Reading a minibinder interface on an mRNA interferase, one mutant at a time

The target is an mRNA interferase, an enzyme that cuts messenger RNA; the chain used here may be one domain of it. The binder is a 72-residue minibinder. Every complex described here is a computer model, and every outcome is a prediction drawn from such models, not a measurement. Whether any of these designs really binds is unknown.

Target sequence: MEKICFKENNTKICDREITRGDLILVNFPDVGGSVQAGVRPAIVVQNNIGNKYSPCLIVAPLTSNISKNKTYFPTHVLLNKTSGVAKTSVVLCEQLATISKTKIISYLGHLTPNEMRRISQAICISLALTSHDVSANQKLA

Starting binder sequence: QSADEKFEKGLELYKEFFEELMETYDDKEDRDEAFENYVEHIRLNIGDDDFPEEIEEFIEKLKEIKEEVDAQ

Here is the predicted structure of the unmutated complex.
């Protein structure tokens, strides 16, 4: 199965449909402050309508610079070696980034539904997106 | 810096996020599910190999917090 969307030689950019849950290799731009510039794996967390029509993606980067295969941050998700991750890594759900599709280097894999559920939870934690129903209808008793 | 300090600060963060999470659900069934998911999140992120008794004590504290909200 072909896991690489991008070809170099005399190349058309791969027209692979990018979907939420894809693990991709991305060249992150230097946005200042010594933050995570350079080539890093990332998870696509944007909705699939955005993935289809926007020139940009929203992603959560990974790092393998971790101690003892654990993380103490509730906004992180620890991924064991699975789904295209070469080694144990942490998804940094507090470091969400918008990137141009032109920065995608390659396709690495796709996360399982359970892994994406855990990432969705960590994104909600990171962004304070709770089941708070801001509708006044339920609170006007 | 030390592993103990990182662990203790981590538990403090997990507790603060959990308290906020429990206050956002009006339905006990939703809080029950959120609690189960949060415990899984802790076990997968932190593990229990270095501090097994402390992790179980912490989970019990979270359960007590949830039960206080359930009783409101």
């Amino acid at each position: 199965m072909e896991k690489i969307c991008f070809k170099e030689n005399n190349t058309k950019i791969c027209d692979r449909e990018i979907t939420r849950g894809d693990l991709i290799l991305v060249n992150f731009p230097d946005v200042g402050g010594s933050v995570q510039a350079g080539v890093r794996p990332a998870i696509v967390v944007q909705n699939n309508i955005g993935n289809k029509y926007s020139p940009c993606l929203i992603v959560a980067p990974l790092t393998s610079n971790i101690s003892k295969n654990k993380t103490y941050f509730p906004t992180h998700v620890l991924l064991n070696k699975t789904s295209g991750v070469a080694k144990t890594s942490v998804v940094l759900c507090e470091q969400l980034a918008t990137i141009s599709k032109t920065k995608i280097i390659s396709y690495l894999g796709h996360l399982t539904p359970n892994e994406m559920r855990r990432i969705s939870q960590a994104i909600c934690i990171s962004l304070a997106l709770t089941s708070h129903d801001v509708s006044a209808n339920q609170k006007l008793a | 810096q030390s592993a103990d300090e990182k662990f203790e600060k981590g538990l403090e963060l997990y507790k603060e996020f959990f308290e906020e999470l429990m206050e956002t659900y009006d339905d006990k069934e939703d809080r029950d599910e959120a609690f189960e998911n949060y415990v899984e999140h802790i076990r997968l992120n932190i593990g229990d190999d270095d501090f097994p008794e402390e992790i179980e004590e912490f989970i019990e504290k979270l359960k007590e917090i949830k039960e206080e909200v359930d009783a409101q």

The site on the target has two parts. One is a loop running from Asn69 to Pro74, with Tyr72 and Phe73 exposed, that leads into a strand at His76 to Leu78. The other is a helix carrying Arg117, Arg118, Gln121 and Ile125, followed by a loop around Thr130. The site is thus a mix of aromatic and greasy surface, positive charge and open backbone.

The starting binder covers it with two helices. On helix 1, Lys6, Phe7, Leu13, Tyr14 and Phe17 lie along the target's Tyr72 to Pro74, with Phe17 also reaching Ile125. On helix 2, Glu40 pairs with Arg117, Leu44 rests on Arg118, and Asn45 hydrogen-bonds to the target's backbone at His76 and Leu78. In the loop that follows, Asp49 and Asp50 pair with Lys70. This design is the first parent. Each mutant is compared with the current parent and replaces it only if it is predicted to be better. Try to answer each question before reading on.

Binder Ile46 sits at the end of helix 2. What does Ile46Leu do, a swap that keeps size and greasiness but moves the branch point?

Prediction: the predicted effect is negative, so the parent stays. Ile46 lies against the target's Tyr72, while its backbone hydrogen-bonds to Lys70. The mutant's model has no trustworthy placement, so its new contacts can't be read. Side-chain shape may matter here, but the contacts don't settle it.

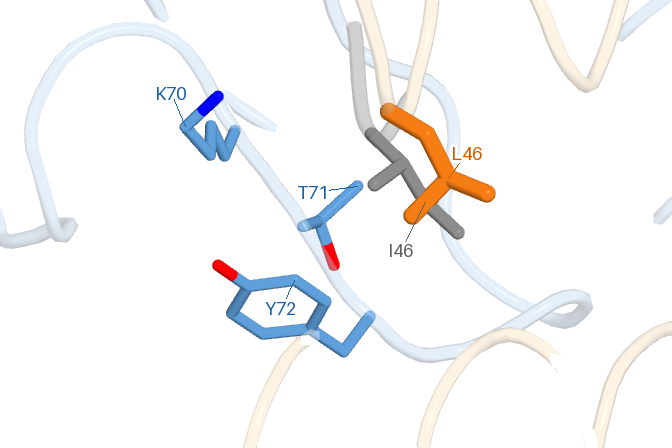
Close-up of Ile46Leu with target residues Lys70, Thr71 and Tyr72; the old side chain is gray, the new one orange and the target blue. Throughout, dashed lines are the polar contacts of just the one model drawn; the description keeps to bonds found in a majority of the models.

What follows from Phe17Leu/Tyr25Phe/Leu44Val/Asn45Tyr, which touches helix 1, the loop after it and helix 2?

Prediction: strongly negative, and the parent is kept. In the parent, Phe17 covers Pro74, Thr75 and Ile125, Tyr25 grazes Ser131, and Leu44 rests on Arg118. Asn45 contacts Thr71, and its side chain hydrogen-bonds to the backbone of His76 and Leu78. The mutant's pose is too uncertain to compare. Losing the small polar Asn45 is a plausible cause, but four swaps came together and none can be singled out.

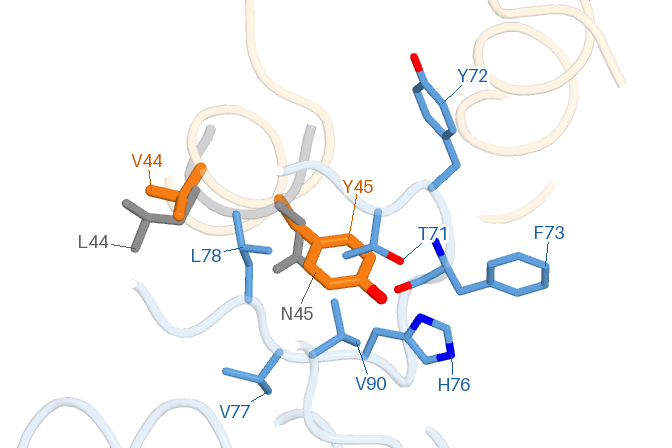
Close-up of Asn45Tyr/Leu44Val, laid onto the earlier design's pose, with target residues Thr71, Tyr72, Phe73, His76, Val77, Leu78 and Val90.

Lys6 is near the start of helix 1. What if it becomes aromatic, as Lys6Tyr?

Prediction: the predicted effect of this mutant is negative, and Lys6 remains. The lysine lies along the target's Tyr72. With tyrosine the model gives no reliable arrangement to inspect. The swap removes a positive charge and a flexible chain, and either loss might contribute.

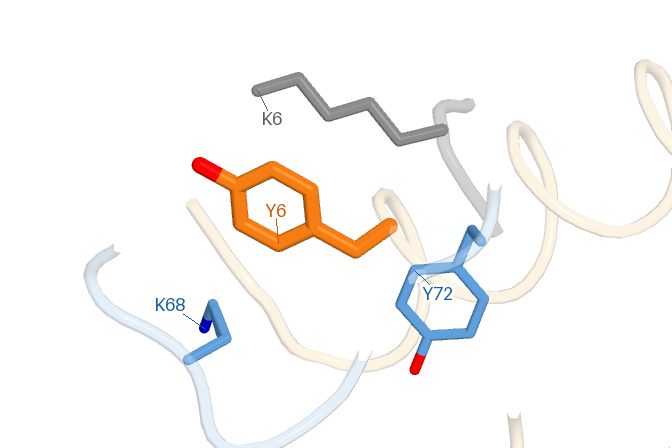
Close-up of Lys6Tyr with target residues Lys68 and Tyr72.

Helix 2 now takes four swaps at once: Asp30Glu/Tyr38Phe/His41Asn/Leu44Phe. Which way does the prediction go?

Prediction: positive, so all four swaps enter the parent. Glu30 gains a hydrogen bond to the target's Ser131, which Asp30 did not contact steadily. Phe38 keeps Ile125 and adds Pro74. Asn41 keeps the side-chain hydrogen bond to Pro74's backbone, and Phe44 still covers Arg118. Nearby, binder Asn37 trades its hydrogen bond to Arg117 for one to Gln121. The added greasy contact and hydrogen bonds fit the gain, but credit can't be divided among the swaps.

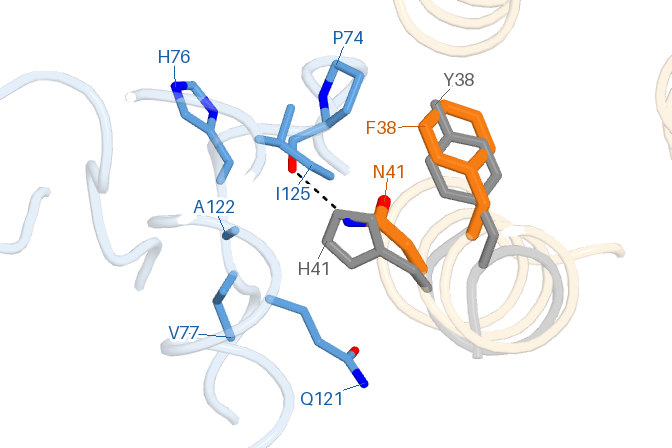
Close-up of His41Asn/Tyr38Phe with target residues Pro74, His76, Val77, Gln121, Ala122 and Ile125.

How does the new parent respond to Asp26Ser/Glu40Gln/Ile46Phe/Asp50Arg, which removes three acidic side chains and enlarges Ile46?

Prediction: the predicted effect is negative by a wide margin, and none of the four is kept. Before the change, Asp26 hydrogen-bonds to His132, Glu40 brushes Gln121, Ile46 covers Tyr72 and Asp50 forms a salt bridge with Lys70. Afterwards the modelled complex is not dependable enough to say what replaces them. Arg50 would put positive charge near positive Lys70, a likely but unisolated problem.

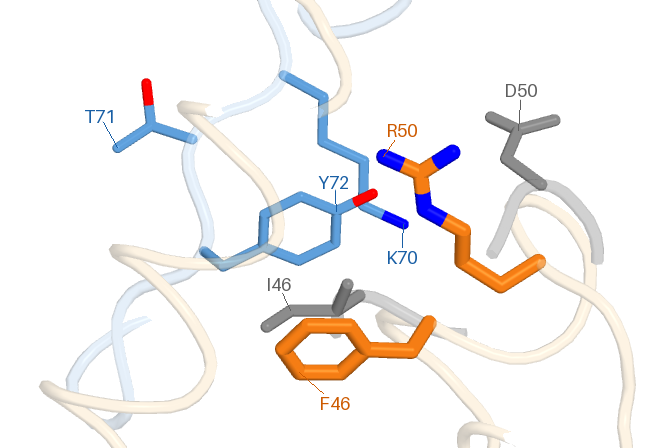
Close-up of Ile46Phe/Asp50Arg with target residues Lys70, Thr71 and Tyr72.

Ala34 lies on helix 2. What does the single swap Ala34Asn, small to polar, do?

Prediction: this mutant fares far worse than the parent; the predicted effect is strongly negative. Yet Ala34 has no steady contact with the target at this stage, and the mutant's own placement is unclear. The contacts therefore offer no explanation.

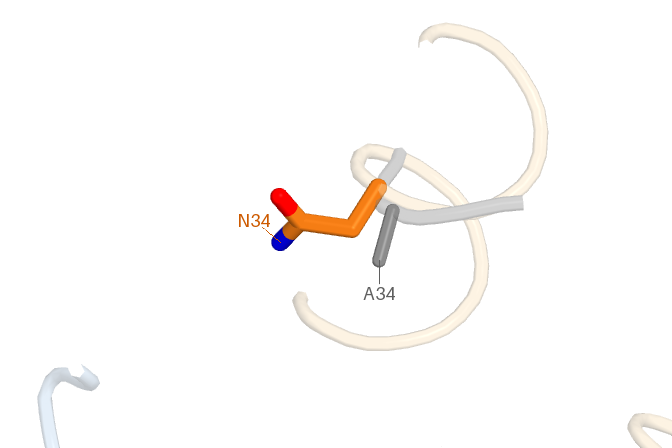
Close-up of Ala34Asn, laid onto the earlier design's pose, with no target residue close enough to be drawn.

Back at position 6, what if the positive charge is kept but the side chain changes, as Lys6Arg?

Prediction: neutral. The parent, still with Lys6, is retained. Arg6 touches Ser67 and Tyr72 only lightly, where Lys6 lay firmly against Tyr72, and binder Leu13 loses its contact with Pro74. Retained charge may help explain why arginine is tolerated where tyrosine was not.

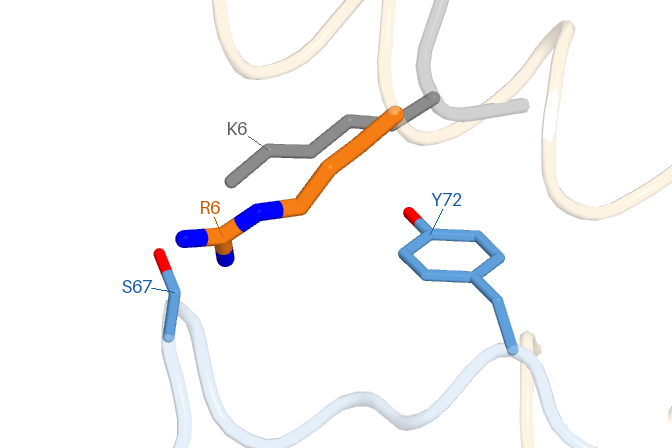
Close-up of Lys6Arg with target residues Ser67 and Tyr72.

Phe17 is in the middle of helix 1. What happens when its large ring is cut back to a methyl group, as Phe17Ala?

Prediction: a positive effect, and Ala17 joins the parent. Ala17 still meets Pro74 and Ile125 but gives up Thr75. Around it, Leu21 now contacts Gln121, and the backbones of Ala34 and Phe38 hydrogen-bond to that same target residue. Tyr25 loses Thr130, and Asn37 loses its contacts with Gln121. One inference is that the smaller side chain lets the helices sit closer to Gln121.

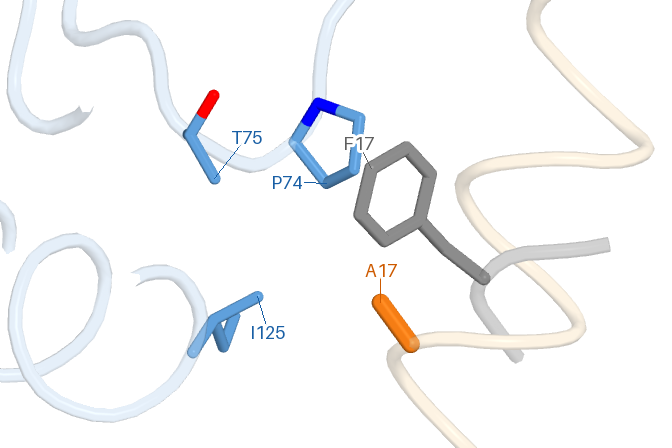
Close-up of Phe17Ala with target residues Pro74, Thr75 and Ile125.

Does Ala34Asn behave differently now that the parent carries Ala17?

Prediction: no, the predicted effect is again strongly negative, and Ala34 stays. In this parent the backbone of residue 34 hydrogen-bonds to Gln121. Whether the mutant preserves that bond can't be told, because its pose is unreliable. The reason remains open.

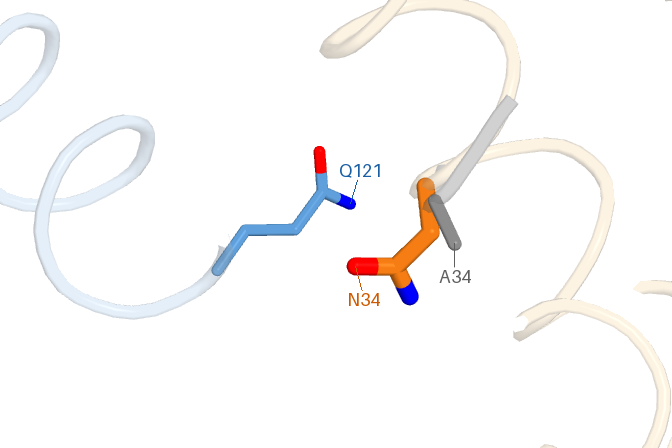
Close-up of Ala34Asn, laid onto the earlier design's pose, with target residue Gln121.

Glu20 is on helix 1. What does Glu20Gln do, removing the charge at nearly constant size?

Prediction: the effect comes out positive, and Gln20 is carried forward. Glu20 made no steady contact. The side chain of Gln20 hydrogen-bonds to the backbone of Ile125 and also lies against Ala128. A neutral polar side chain probably suits this spot better than a charged one.

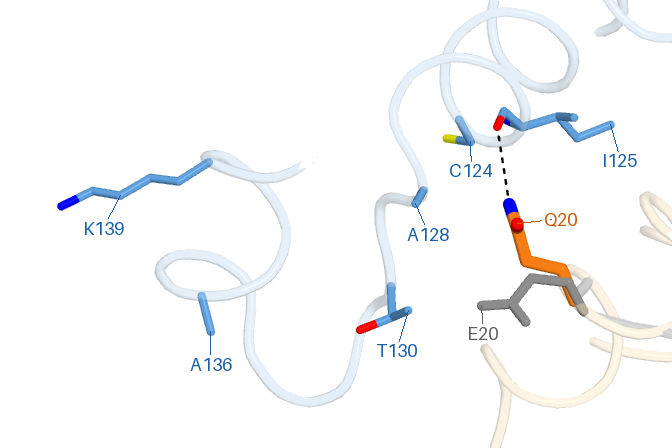
Close-up of Glu20Gln with target residues Cys124, Ile125, Ala128, Thr130, Ala136 and Lys139.

What comes of Phe7Tyr/Glu23Asn/Asn37Lys/Asn41Ile, two swaps on each helix?

Prediction: strongly negative; the parent is unchanged. Phe7 had covered Tyr72, Glu23 had grazed His132, and Asn37 had rested on Gln121. Asn41 had hydrogen-bonded through its side chain to His76's backbone and to Arg118. No believable pose shows what the mutant does instead. Isoleucine can't make side-chain hydrogen bonds, so the loss at 41 may hurt, though the swaps are not separated.

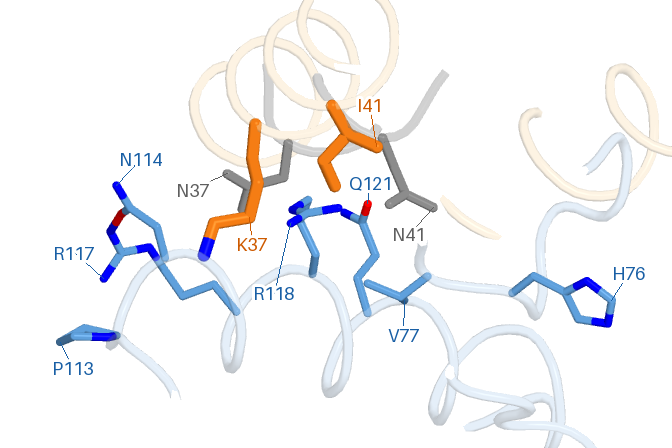
Close-up of Asn41Ile/Asn37Lys, laid onto the earlier design's pose, with target residues His76, Val77, Pro113, Asn114, Arg117, Arg118 and Gln121.

What about Leu13Ile/Tyr14His/Tyr25Leu/Asp49Pro, spread over helix 1 and two loops?

Prediction: the predicted effect is negative, and large; nothing is adopted. Here the contacts can be read. Ile13 still covers Phe73 and Pro74, and Leu25 grazes Ser131 as Tyr25 did. His14 keeps its packing but loses the hydrogen bond to Phe73's backbone, and Pro49 loses the salt bridge with Lys70. Gln20 and Phe38 also lose hydrogen bonds, to Ile125's backbone and to Gln121. Lost polar contacts fit the result, but no single swap can be blamed.

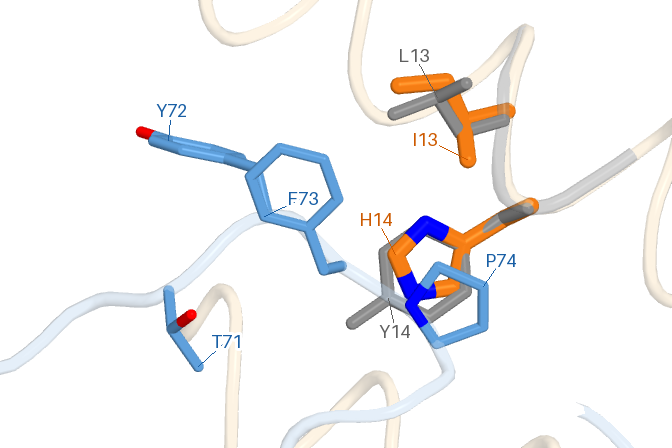
Close-up of Tyr14His/Leu13Ile with target residues Thr71, Tyr72, Phe73 and Pro74.

How does the parent take Thr24Gln/Ala34Tyr/Ile46Tyr/Gly47Gln, four swaps to larger side chains?

Prediction: a large negative effect, with all four left out. Thr24 contacts Thr130 and bonds through its backbone to Ser131. Ala34's backbone reaches Gln121, Ile46 covers Tyr72, and Gly47 lightly touches Lys70. The mutant has no dependable placement. Added bulk at a close-fitting surface is a reasonable suspicion, no more.

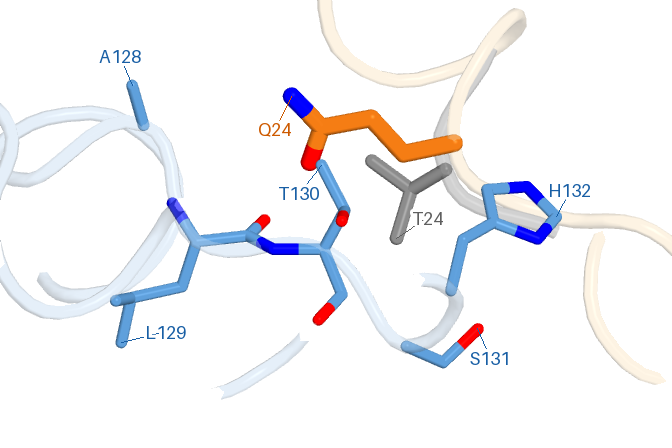
Close-up of Thr24Gln, laid onto the earlier design's pose, with target residues Ala128, Leu129, Thr130, Ser131 and His132.

What does Tyr25Leu do by itself, in the loop after helix 1?

Prediction: strongly negative, so Tyr25 stays. Direct contact hardly changes, since both side chains only skim Ser131. What disappears is on helix 2, where the backbones of Ala34 and Phe38 no longer hydrogen-bond to Gln121. The contacts don't show why this swap disturbs them. On this same parent, then, Tyr25Leu alone is enough for a large predicted loss.

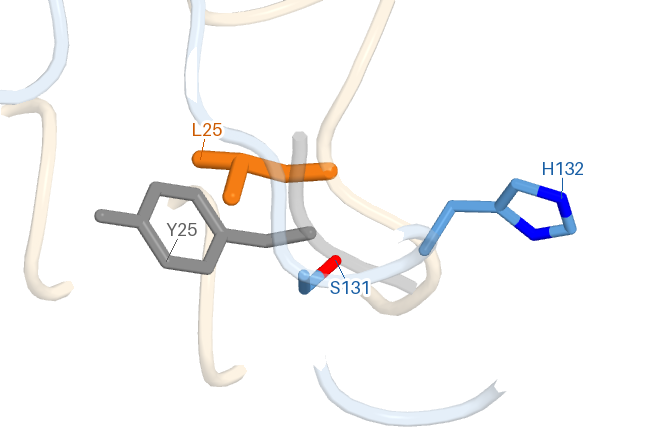
Close-up of Tyr25Leu with target residues Ser131 and His132.

Asn37 is on helix 2. What if it turns greasy and branched, as Asn37Ile?

Prediction: the effect is positive, and Ile37 enters the parent. Asn37 rested on Gln121 alone, whereas Ile37 covers Arg117, Arg118 and Gln121. Thr24's backbone hydrogen bond to Ser131 is lost. The broader contact probably outweighs that, as greasy side chains can pack against the carbon chains of arginine.

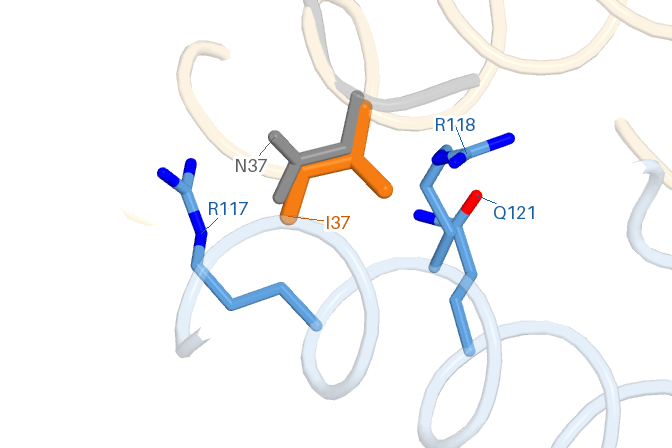
Close-up of Asn37Ile with target residues Arg117, Arg118 and Gln121.

With Gln20 and Ile37 now in the parent, what does Ala34Asn do?

Prediction: neutral this time, and Ala34 is retained. Asn34 keeps the backbone hydrogen bond to Gln121 and adds one from its side chain. The extra bond brings no predicted gain. The swap's effect evidently depends on its surroundings, though which earlier change matters is not isolated.

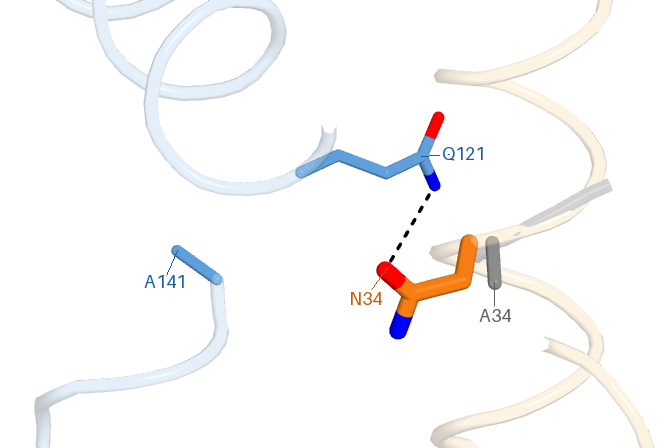
Close-up of Ala34Asn with target residues Gln121 and Ala141.

And Ile46Leu, tried again on this parent?

Prediction: the predicted effect is neutral, and Ile46 remains. Leu46 reproduces both the contact with Tyr72 and the backbone hydrogen bond to Lys70. Thr24 regains a backbone bond to Ser131, and Asp50 pairs with Lys70, yet no overall benefit is predicted.

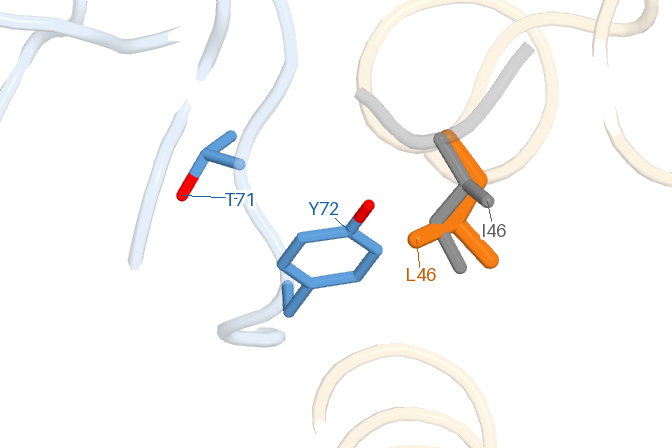
Close-up of Ile46Leu with target residues Thr71 and Tyr72.

The overall best is therefore the parent carrying Phe17Ala/Glu20Gln/Asp30Glu/Asn37Ile/Tyr38Phe/His41Asn/Leu44Phe. It is predicted to be far better than the starting design, with a confidently modelled interface.

Final binder sequence: QSADEKFEKGLELYKEAFEQLMETYDDKEERDEAFEIFVENIRFNIGDDDFPEEIEEFIEKLKEIKEEVDAQ

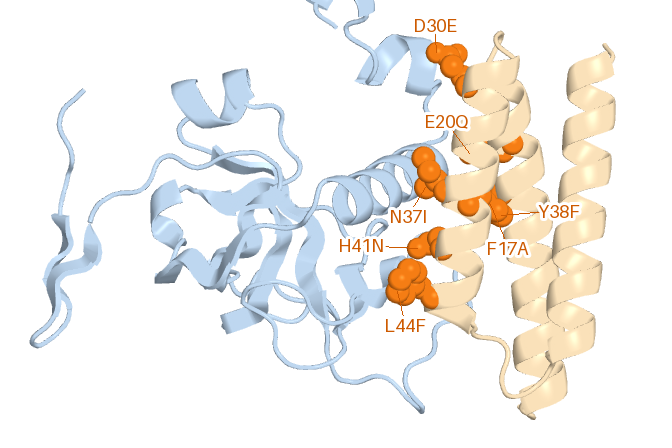
The whole final complex, with the target pale blue, the binder pale orange and the side chains that differ from the start shown as orange spheres.

What does this target want from a binder? Against its Tyr72 to Pro74 loop, the predictions favor a greasy, aromatic stripe from Phe7, Leu13 and Tyr14, with Ile46 also on Tyr72. Position 6 accepts lysine or arginine, but not tyrosine. Position 17 favors small alanine over phenylalanine, so bigger is not always better.

Around Gln121 and Ile125, they favor neutral Gln20 over glutamate, greasy Ile37 over asparagine, and Phe38. Phe38, Asn41, Phe44 and Glu30 arrived together, so their separate worth is unknown. Asn41 and Asn45 offer side-chain hydrogen bonds to exposed backbone; replacing either appeared only in losing groups, which is suggestive rather than conclusive. Acidic side chains suit the positive patches: Glu33 pairs with Arg117, and Asp49 with Lys70.

The predictions advise against Tyr25Leu, the clearest single loss. They also urge caution with positive charge near Lys70, Arg117 or Arg118, though that was tried only within groups. Finally, retest: Ala34Asn and Ile46Leu both went from negative to neutral as the parent changed, so a verdict on a swap belongs to the design in which it was tried.